User: The target is the GlcG protein: MLTVNRLNQTEAKLIIDGAVDKANELGIPMCISVVDESGSLLAFERMDGGKIHSITISQDKAFTAASARKGTHEFNQACIPGHENNLFGIHTALGGRMCIVGGGLPIYANGEVVGGIGVSSGSPEQDLGCAQAGVDTFSRISVL
The starting design is an antibody Fv: VH: QITLKESGPTLVKPTQTLTLTCTVSGFPRNDLEAHWIRQPPGKALEWLGVIFRSDYKLYNAAFMSRLTITKDNSKNQVVLTMNNMDPVDTATYYCARIRISIGAIYYWGQGTLVTVSS VL: DIQMTQSPSSLSASVGDRVTITCKASQDINDELAWYQQKPGKAPKLLIYDASTRATGVPDRFSGSGYGTDFTFTISSLQPEDIATYFCQQTLRIQTTFGQGTKLEIK

Predicted starting complex, target first:
């Protein structure tokens, strides 16, 4: 029997608040998804002006980050055709849910992944910046 | 763009309850969040607490027994209630907006001096 | 609670001088430190966050450095309008704490 730590709804909403704050600083409306440790959706926000296709992309980034336990940008080099230890084609797995574009990050508590965040509608670096702001918010409010 | 303004009494007697209102403008109504911070004369700032846009609240442990923060999204107001005031609670009270991802305060109200004396 | 201790408590300097203020945290706060300027009768103004990052619109004569427990704030060439109290804030936790301030005066 396994015991797992899971983000709760309050934590997920506060993580979104941190990402929204960064998106407002950048002036870019985003789609922001937070998932639990299984990659299942806990919370979602589409800012007014967030792109429609970014709804699903943000969810896929969050899912990928939580389930793979790494940032979605870390797949970029691994998915270049011909690259050593190539993972090219992984983005076609799971019906296309494996996102290899930056903007997804795992969320840690006590060294364990407890969830994931995905952000979409900007450049990969801007999306990642918003995702990092969400992760940092969790660190400031966590008492665990 | 974002502005914050504190309002309420400037003189309170010992044991009375202080109620201060922060009126916030320049952001969407569903984004209402504010911190309360005070500065006793000639002393360091003290963080009192926060209400987030989700209504989740955090308080400074030293004040939490007599401190309540509430908000009304329809009025863009965040309200501080502090029971059992004492002369040591004389301070300038600020409402503020912290950038939660970095913890720094980007927007301050003008502050309101509250004097506690008989 | 994370205690923040500033030094000096007051400082007198001439226009053009280099001014240095230090802040010490009671525990490791990584780079989670902000610096503020507060003029008499005014609300504080953010100058530096994340120990070394200048806030938007802050002149480049203001700088910060440090990591862990020891932090430094510097004004490279003091200007007359820099008369204020300066203080630090630990930003590691949302339950934040502040230094007691350094009052800066012109000779």
């Amino acid at each position: 029997m396994l015991t797992v730590n899971r983000l709760n709804q309050t934590e997920a909403k506060l993580i979104i608040d941190g990402a929204v704050d960064k998106a407002n600083e950048l002036g870019i409306p985003m789609c922001i998804s937070v998932v639990d440790e299984s990659g299942s959706l806990l919370a979602f926000e589409r800012m007014d002006g967030g792109k429609i296709h970014s709804i699903t992309i943000s969810q896929d980034k969050a899912f990928t980050a939580a389930s793979a336990r790494k940032g979605t940008h870390e797949f970029n080099q691994a998915c270049i055709p011909g690259h050593e230890n190539n993972l090219f084609g992984i983005h076609t797995a799971l019906g296309g849910r494996m996102c290899i574009v930056g903007g997804g990050l795992p969320i840690y508590a006590n060294g364990e992944v407890v969830g994931g965040i995905g952000v979409s509608s900007g450049s990969p670096e801007q999306d990642l910046g918003c995702a990092q702001a969400g992760v940092d918010t969790f660190s400031r409010i966590s008492v665990l | 763009q974002i502005t914050l303004k504190e309002s309420g009494p400037t003189l309170v007697k010992p044991t009375q309850t202080l109620t201060l209102t922060c009126t916030v403008s320049g952001f969407p109504r569903n984004d209402l969040e504010a911190h309360w911070i005070r500065q006793p004369p000639g002393k360091a700032l003290e963080w009192l607490g926060v209400i987030f846009r989700s209504d989740y609240k955090l308080y400074n442990a030293a004040f939490m027994s007599r401190l309540t923060i509430t908000k009304d999204n329809s009025k863009n107001q965040v309200v501080l209630t502090m029971n059992n005031m004492d002369p040591v609670d004389t301070a300038t009270y600020y409402c503020a907006r912290i950038r939660i991802s970095i913890g720094a305060i980007y927007y301050w109200g003008q502050g309101t001096l509250v004097t506690v004396s008989s | 609670d994370i205690q923040m201790t500033q030094s000096p408590s007051s400082l007198s300097a001439s226009v053009g001088d280099r001014v240095t203020i230090t802040c010490k945290a009671s525990q490791d706060i990584n780079d989670e430190l902000a610096w503020y300027q507060q003029k008499p009768g005014k609300a504080p103004k953010l100058l530096i966050y994340d120990a070394s990052t200048r806030a938007t619109g802050v002149p480049d004569r203001f700088s910060g450095s440090g990591y862990g427990t020891d932090f430094t704030f510097t004004i490279s060439s003091l200007q007359p309008e820099d008369i204020a109290t300066y203080f630090c804030q630990q930003t590691l936790r949302i339950q934040t704490t502040f230094g007691q301030g350094t009052k800066l005066e012109i000779k």
How does it sit on the target?

Advisor: All structures and binding effects here are computed, not measured. Numbering is sequential along each chain.

The Fv sits on a mostly helical surface. In CDR-H2, heavy-chain F52 and Y56 cover target L14, and heavy-chain R53 forms salt bridges with target D17 and E45. In CDR-H3, heavy-chain R99 pairs with target D21 and E25. Target R140 takes backbone hydrogen bonds from CDR-H3 and CDR-L3, plus a salt bridge from light-chain E32. This design is the first template, meaning the best so far, on which each mutant is built.

User: Where does the mutant with heavy-chain R99->D, I100->V and I102->N land relative to the template?

Advisor: Below it in the predictions. Heavy-chain D99 gives up both salt bridges and puts a negative charge beside target E25. Heavy-chain V100 adds contact with target G18 and D21, while heavy-chain N102 loses a backbone hydrogen bond to target R140. Charge repulsion is a plausible cause, though the mutations are not separated.

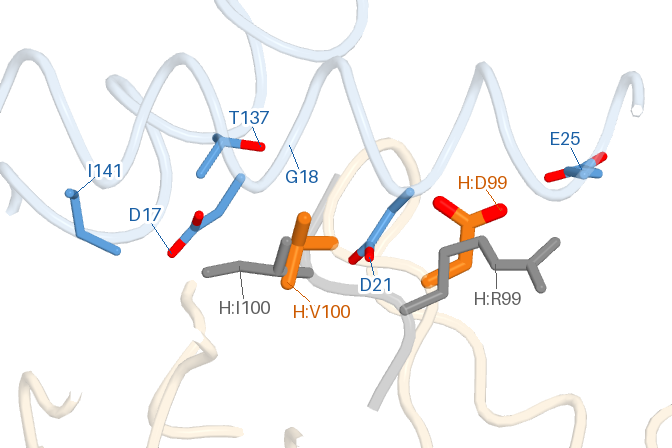
Heavy-chain I100->V and R99->D near target D21, E25 and T137, with old side chains gray, new ones orange and target residues blue. Only one of the repeated predictions is pictured each time, with dashes for its possible hydrogen bonds; the text counts only contacts that most of the models share.

User: Does heavy-chain G103->N weaken or strengthen the grip?

Advisor: It strengthens the predicted grip, and this mutant becomes the template. Glycine hardly reaches target R140, whereas asparagine lies against it and hydrogen-bonds to it, which probably explains the gain. Other contacts rearrange too: heavy-chain L58 meets target I141, heavy-chain I100 moves from target T137 toward K22, and heavy-chain R99 loses its salt bridge to target E25.

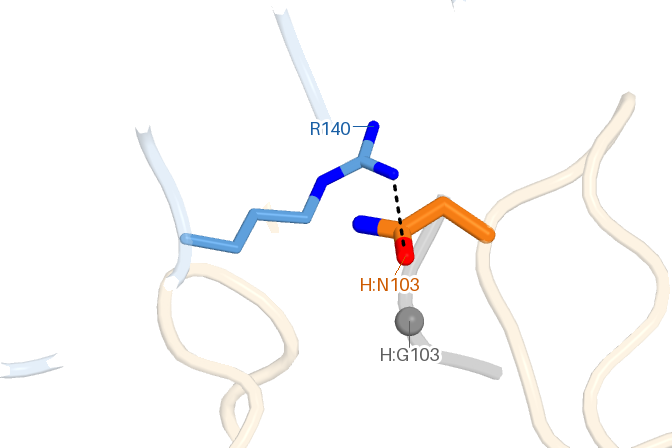
Heavy-chain G103->N beside target R140, with the old binder laid onto the new pose.

User: Do heavy-chain F52->P, R99->S and I100->L hurt binding?

Advisor: Yes, predicted binding falls sharply. Heavy-chain P52 only grazes target L14, where the aromatic ring rested. Heavy-chain S99 hydrogen-bonds to target D21, and heavy-chain L100 leaves target D21, K22 and E25 for D17 and G18. The pose shifts, and heavy-chain L58 loses target I141. Lost hydrophobic contact may contribute, but no single mutation can be blamed.

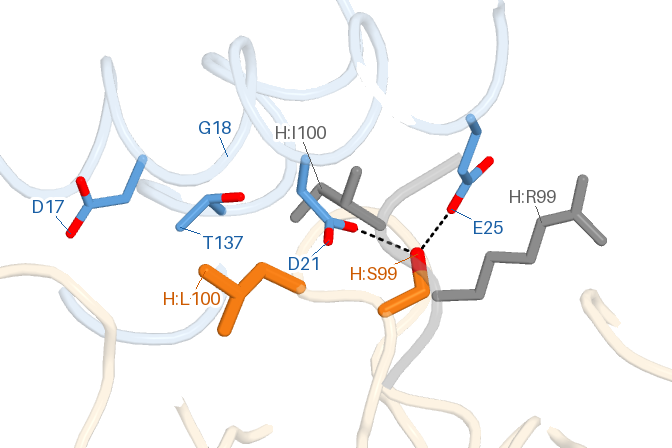
Heavy-chain I100->L and R99->S near target D17, G18 and D21, with the old binder laid onto the new pose.

User: Is the mutant with heavy-chain E33->S and Y56->H plus light-chain R93->S better, worse or the same?

Advisor: Better, as modelled, so all three carry forward in the template. Heavy-chain S33 removes a negative charge from beside target D21. Heavy-chain H56 keeps target T10 and L14 but lets go of I141. Light-chain S93 trades contact with target S142 for V143, hydrogen-bonding to its backbone, and light-chain L92 also settles against that valine. Both the relieved repulsion and the new hold on the target's tail could help.

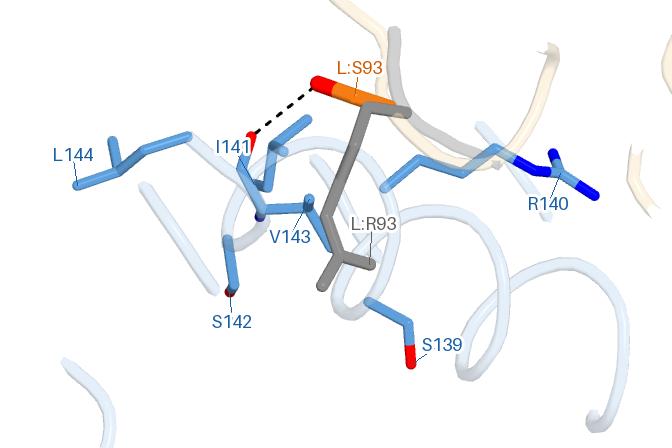
Light-chain R93->S beside target S142, V143 and L144.

User: Where do heavy-chain S54->K, H56->V and N103->Y leave the design?

Advisor: Below the template, by prediction. Heavy-chain K54 gains a salt bridge to target E45 but loses serine's hydrogen bonds to target D17. Heavy-chain V56 still covers target T10 and L14, and heavy-chain Y103 touches target R140 without hydrogen-bonding to it. The new contacts apparently do not repay the lost polar ones.

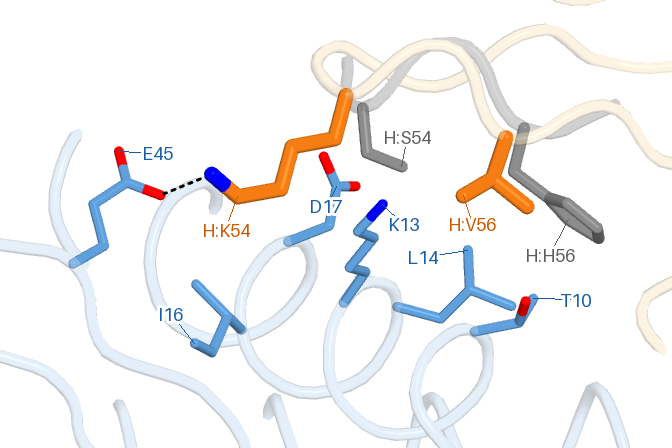
Heavy-chain S54->K and H56->V near target T10, L14, D17 and E45.

User: Do heavy-chain D31->N, R99->S and I100->P loosen or tighten the grip?

Advisor: Neither: the computed grip is essentially unchanged, and the template stays. Heavy-chain N31 replaces a like-charge approach to target D21 with a hydrogen bond, and heavy-chain S99 bonds to target E25. Heavy-chain P100 keeps isoleucine's packing, but the backbone bonds from heavy-chain positions 100 and 101 to target E25 disappear. Gains and losses may cancel.

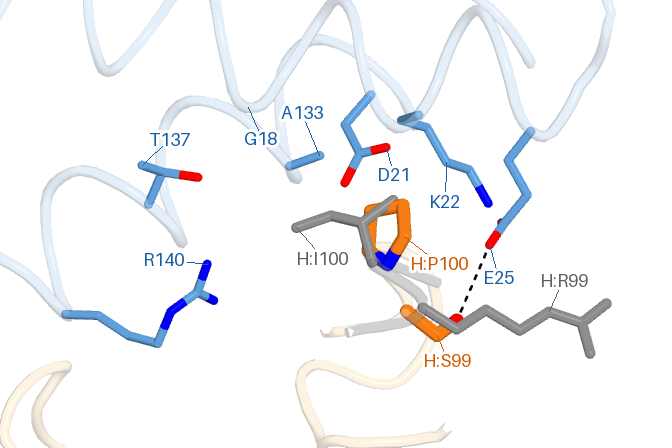
Heavy-chain I100->P and R99->S near target D21, K22 and E25.

User: Does heavy-chain S54->P hurt binding?

Advisor: Yes, it is predicted to hurt badly. Serine holds target D17 through both its side chain and its backbone. Proline has neither a hydroxyl nor a backbone NH, and may also distort CDR-H2. The mutant cannot be placed reliably on the target, so this explanation is inferred from chemistry and the template's contacts.

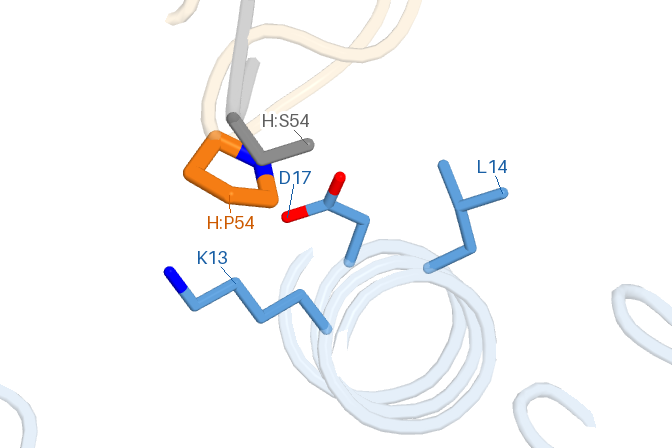
Heavy-chain S54->P near target K13, L14 and D17, with the mutant laid onto the template's pose.

User: Is heavy-chain R99->Y better, worse or the same as the template?

Advisor: Far worse in the predictions. Arginine only skims target E25 in this template. Tyrosine presses against that glutamate, and heavy-chain I100 and S101 lose their backbone bonds to it. The ring may crowd the loop, but those bonds also vanish in the tolerated mutant carrying heavy-chain S99 and P100, so their loss alone does not explain the drop.

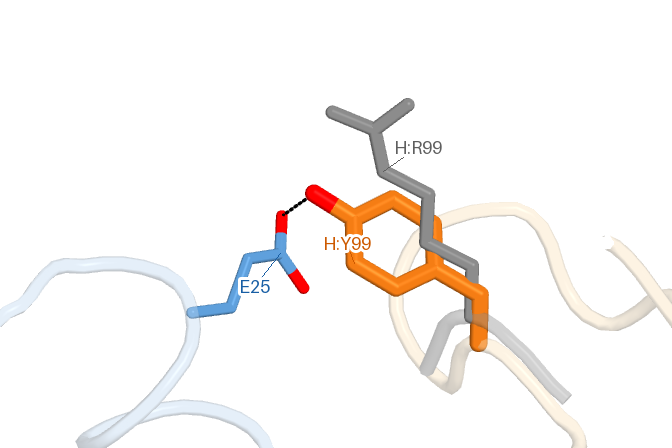
Heavy-chain R99->Y beside target E25.

User: Where does the mutant with heavy-chain S101->H and N103->D plus light-chain T91->Y land?

Advisor: Far below the template, as computed. Heavy-chain H101 rests on target K22 and loses both of serine's hydrogen bonds to target E25. Heavy-chain D103 leaves target R140 and sits near target D136, another acid. Light-chain position 91 stays marginal to the interface. Either heavy-chain change could be costly.

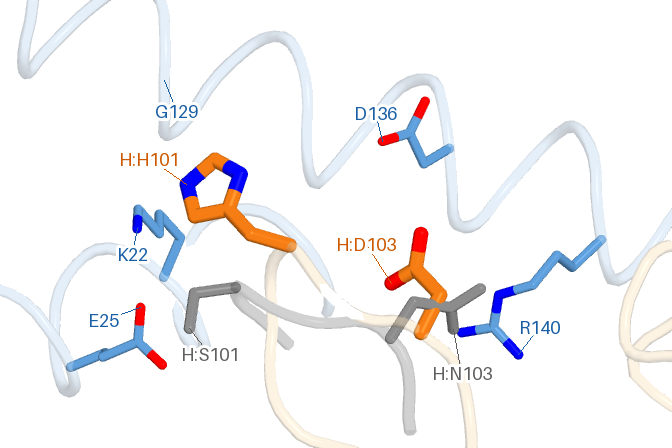
Heavy-chain N103->D and S101->H near target K22, E25, D136 and R140.

User: Do heavy-chain S54->G and S101->F with light-chain T91->I weaken or strengthen the grip?

Advisor: They greatly weaken the expected grip. Heavy-chain G54 releases target D17, and heavy-chain F101 abandons target E25 to lie against D21, K22 and A133. It and light-chain I91 make backbone bonds to target R140, while CDR-H1 loses target N24. Extra packing seems a poor substitute for two serines bonded to acids.

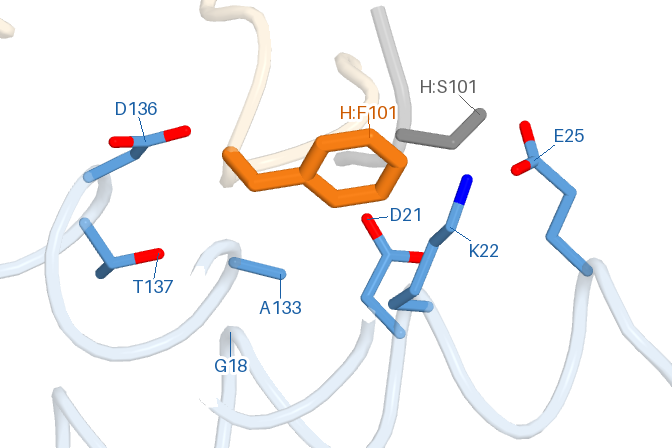
Heavy-chain S101->F near target D21, K22, E25 and A133, with the old binder laid onto the new pose.

User: Do heavy-chain H56->Y and N103->D with light-chain T96->S hurt binding?

Advisor: No, predicted binding is about level, and the template stays. Heavy-chain Y56 regains target I141 while keeping T10 and L14. Heavy-chain D103 this time forms a salt bridge with target R140, so aspartate's placement appears to depend on its neighbours. Light-chain position 96 makes no lasting contact with either side chain.

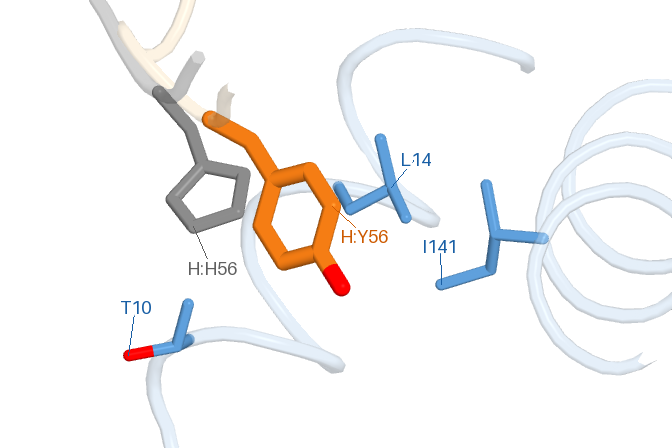
Heavy-chain H56->Y near target T10, L14 and I141.

User: Is heavy-chain R53->N better, worse or the same?

Advisor: Much worse, by prediction. Arginine lies along target D17 and V20 and bridges the charges of target D17 and E45. Short, neutral asparagine merely brushes target D17, so the cost probably reflects losing both reach and charge.

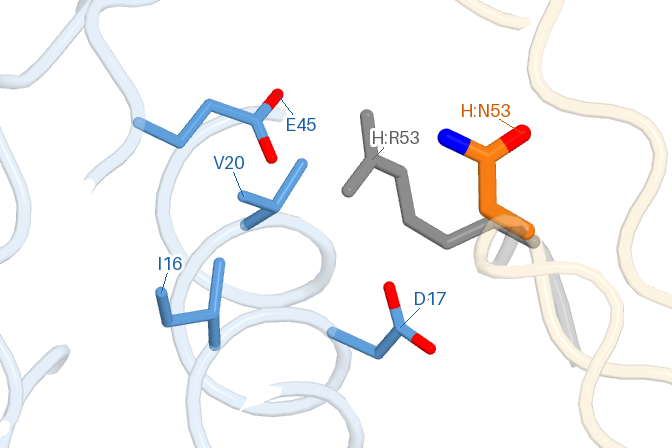
Heavy-chain R53->N near target D17, V20 and E45.

User: Where does light-chain I94->D land relative to the template?

Advisor: Below it, as modelled. Aspartate keeps the backbone bond to target R140 and adds a salt bridge, but loses isoleucine's contact with target I141. Heavy-chain N103 also stops packing against target R140. This CDR-L3 position seems to benefit more from hydrophobic contact than from a charge pair.

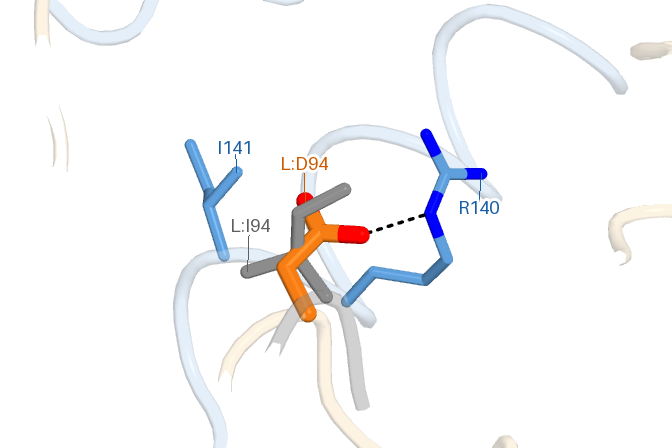
Light-chain I94->D beside target R140 and I141.

User: Does heavy-chain R53->M weaken or strengthen the grip?

Advisor: It weakens the predicted grip. Methionine preserves packing against target D17 and V20 and reaches D21, but forms neither salt bridge. The drop is smaller than with asparagine, suggesting that a long side chain supplies part of arginine's value and charge supplies more.

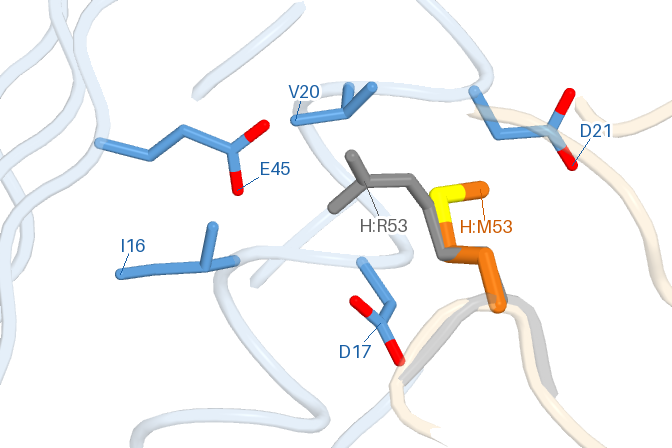
Heavy-chain R53->M near target D17, V20, D21 and E45.

User: Do heavy-chain D31->N and I100->V with light-chain L92->Y hurt binding?

Advisor: No, computed binding is essentially unchanged, and the template is kept. Heavy-chain N31 removes a like charge near target D21 but loses the hydrogen bond to target N24. Heavy-chain V100 retains target D21 and K22 and the backbone bond to E25. Light-chain Y92 covers target V143 as leucine does. Preserving most contacts likely accounts for the tie.

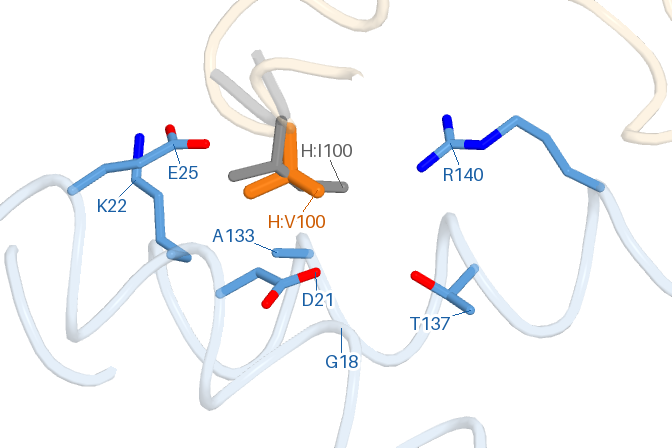
Heavy-chain I100->V near target D21, K22 and E25.

User: Is heavy-chain R53->E better, worse or the same?

Advisor: Far worse in the predictions. Glutamate loses both salt bridges and the packing against target V20, scarcely touching target D17. The acidic pair that suits arginine presumably repels it.

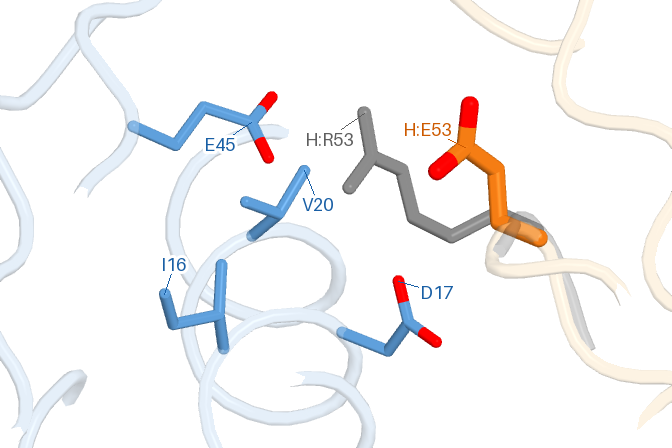
Heavy-chain R53->E near target D17, V20 and E45.

User: Which design ranks best overall?

Advisor: The one carrying heavy-chain E33->S, Y56->H and G103->N with light-chain R93->S. It is predicted to bind far better than the start, with a confidently modelled interface.
Its sequence is: VH: QITLKESGPTLVKPTQTLTLTCTVSGFPRNDLSAHWIRQPPGKALEWLGVIFRSDHKLYNAAFMSRLTITKDNSKNQVVLTMNNMDPVDTATYYCARIRISINAIYYWGQGTLVTVSS VL: DIQMTQSPSSLSASVGDRVTITCKASQDINDELAWYQQKPGKAPKLLIYDASTRATGVPDRFSGSGYGTDFTFTISSLQPEDIATYFCQQTLSIQTTFGQGTKLEIK

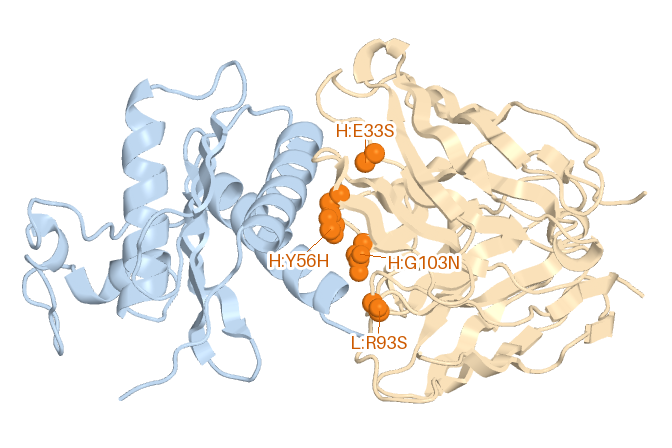
The whole final complex, with the target pale blue, the binder pale orange and side chains that differ from the start as orange spheres.

User: What does this target want from a binder?

Advisor: The predictions favor positive charges and hydrogen-bond donors along its acidic helix. The clearest case is heavy-chain R53 against target D17 and E45, where methionine falls short and asparagine and glutamate fall much further. Small hydroxyl side chains appear to suit heavy-chain positions 54 and 101, facing target D17 and E25, though the evidence for 101 comes only from combined mutations. Heavy-chain R97 pairs with target D21 but is never varied.

Near the target's C-terminus, they favor a polar partner for target R140, such as heavy-chain N103, and hydrophobic contact with target I141, as from light-chain I94. Light-chain L92 and S93 hold target V143, while across the site heavy-chain F52 and H56 cover target L14. In the combinations seen, heavy-chain positions 31, 56 and 100 and light-chain position 92 tolerate some change.

They disfavor proline at heavy-chain position 54, tyrosine at heavy-chain position 99, aspartate at light-chain position 94 and, less certainly, rings at heavy-chain position 101. They also lean against adding negative charge opposite target D17, D21 or E25.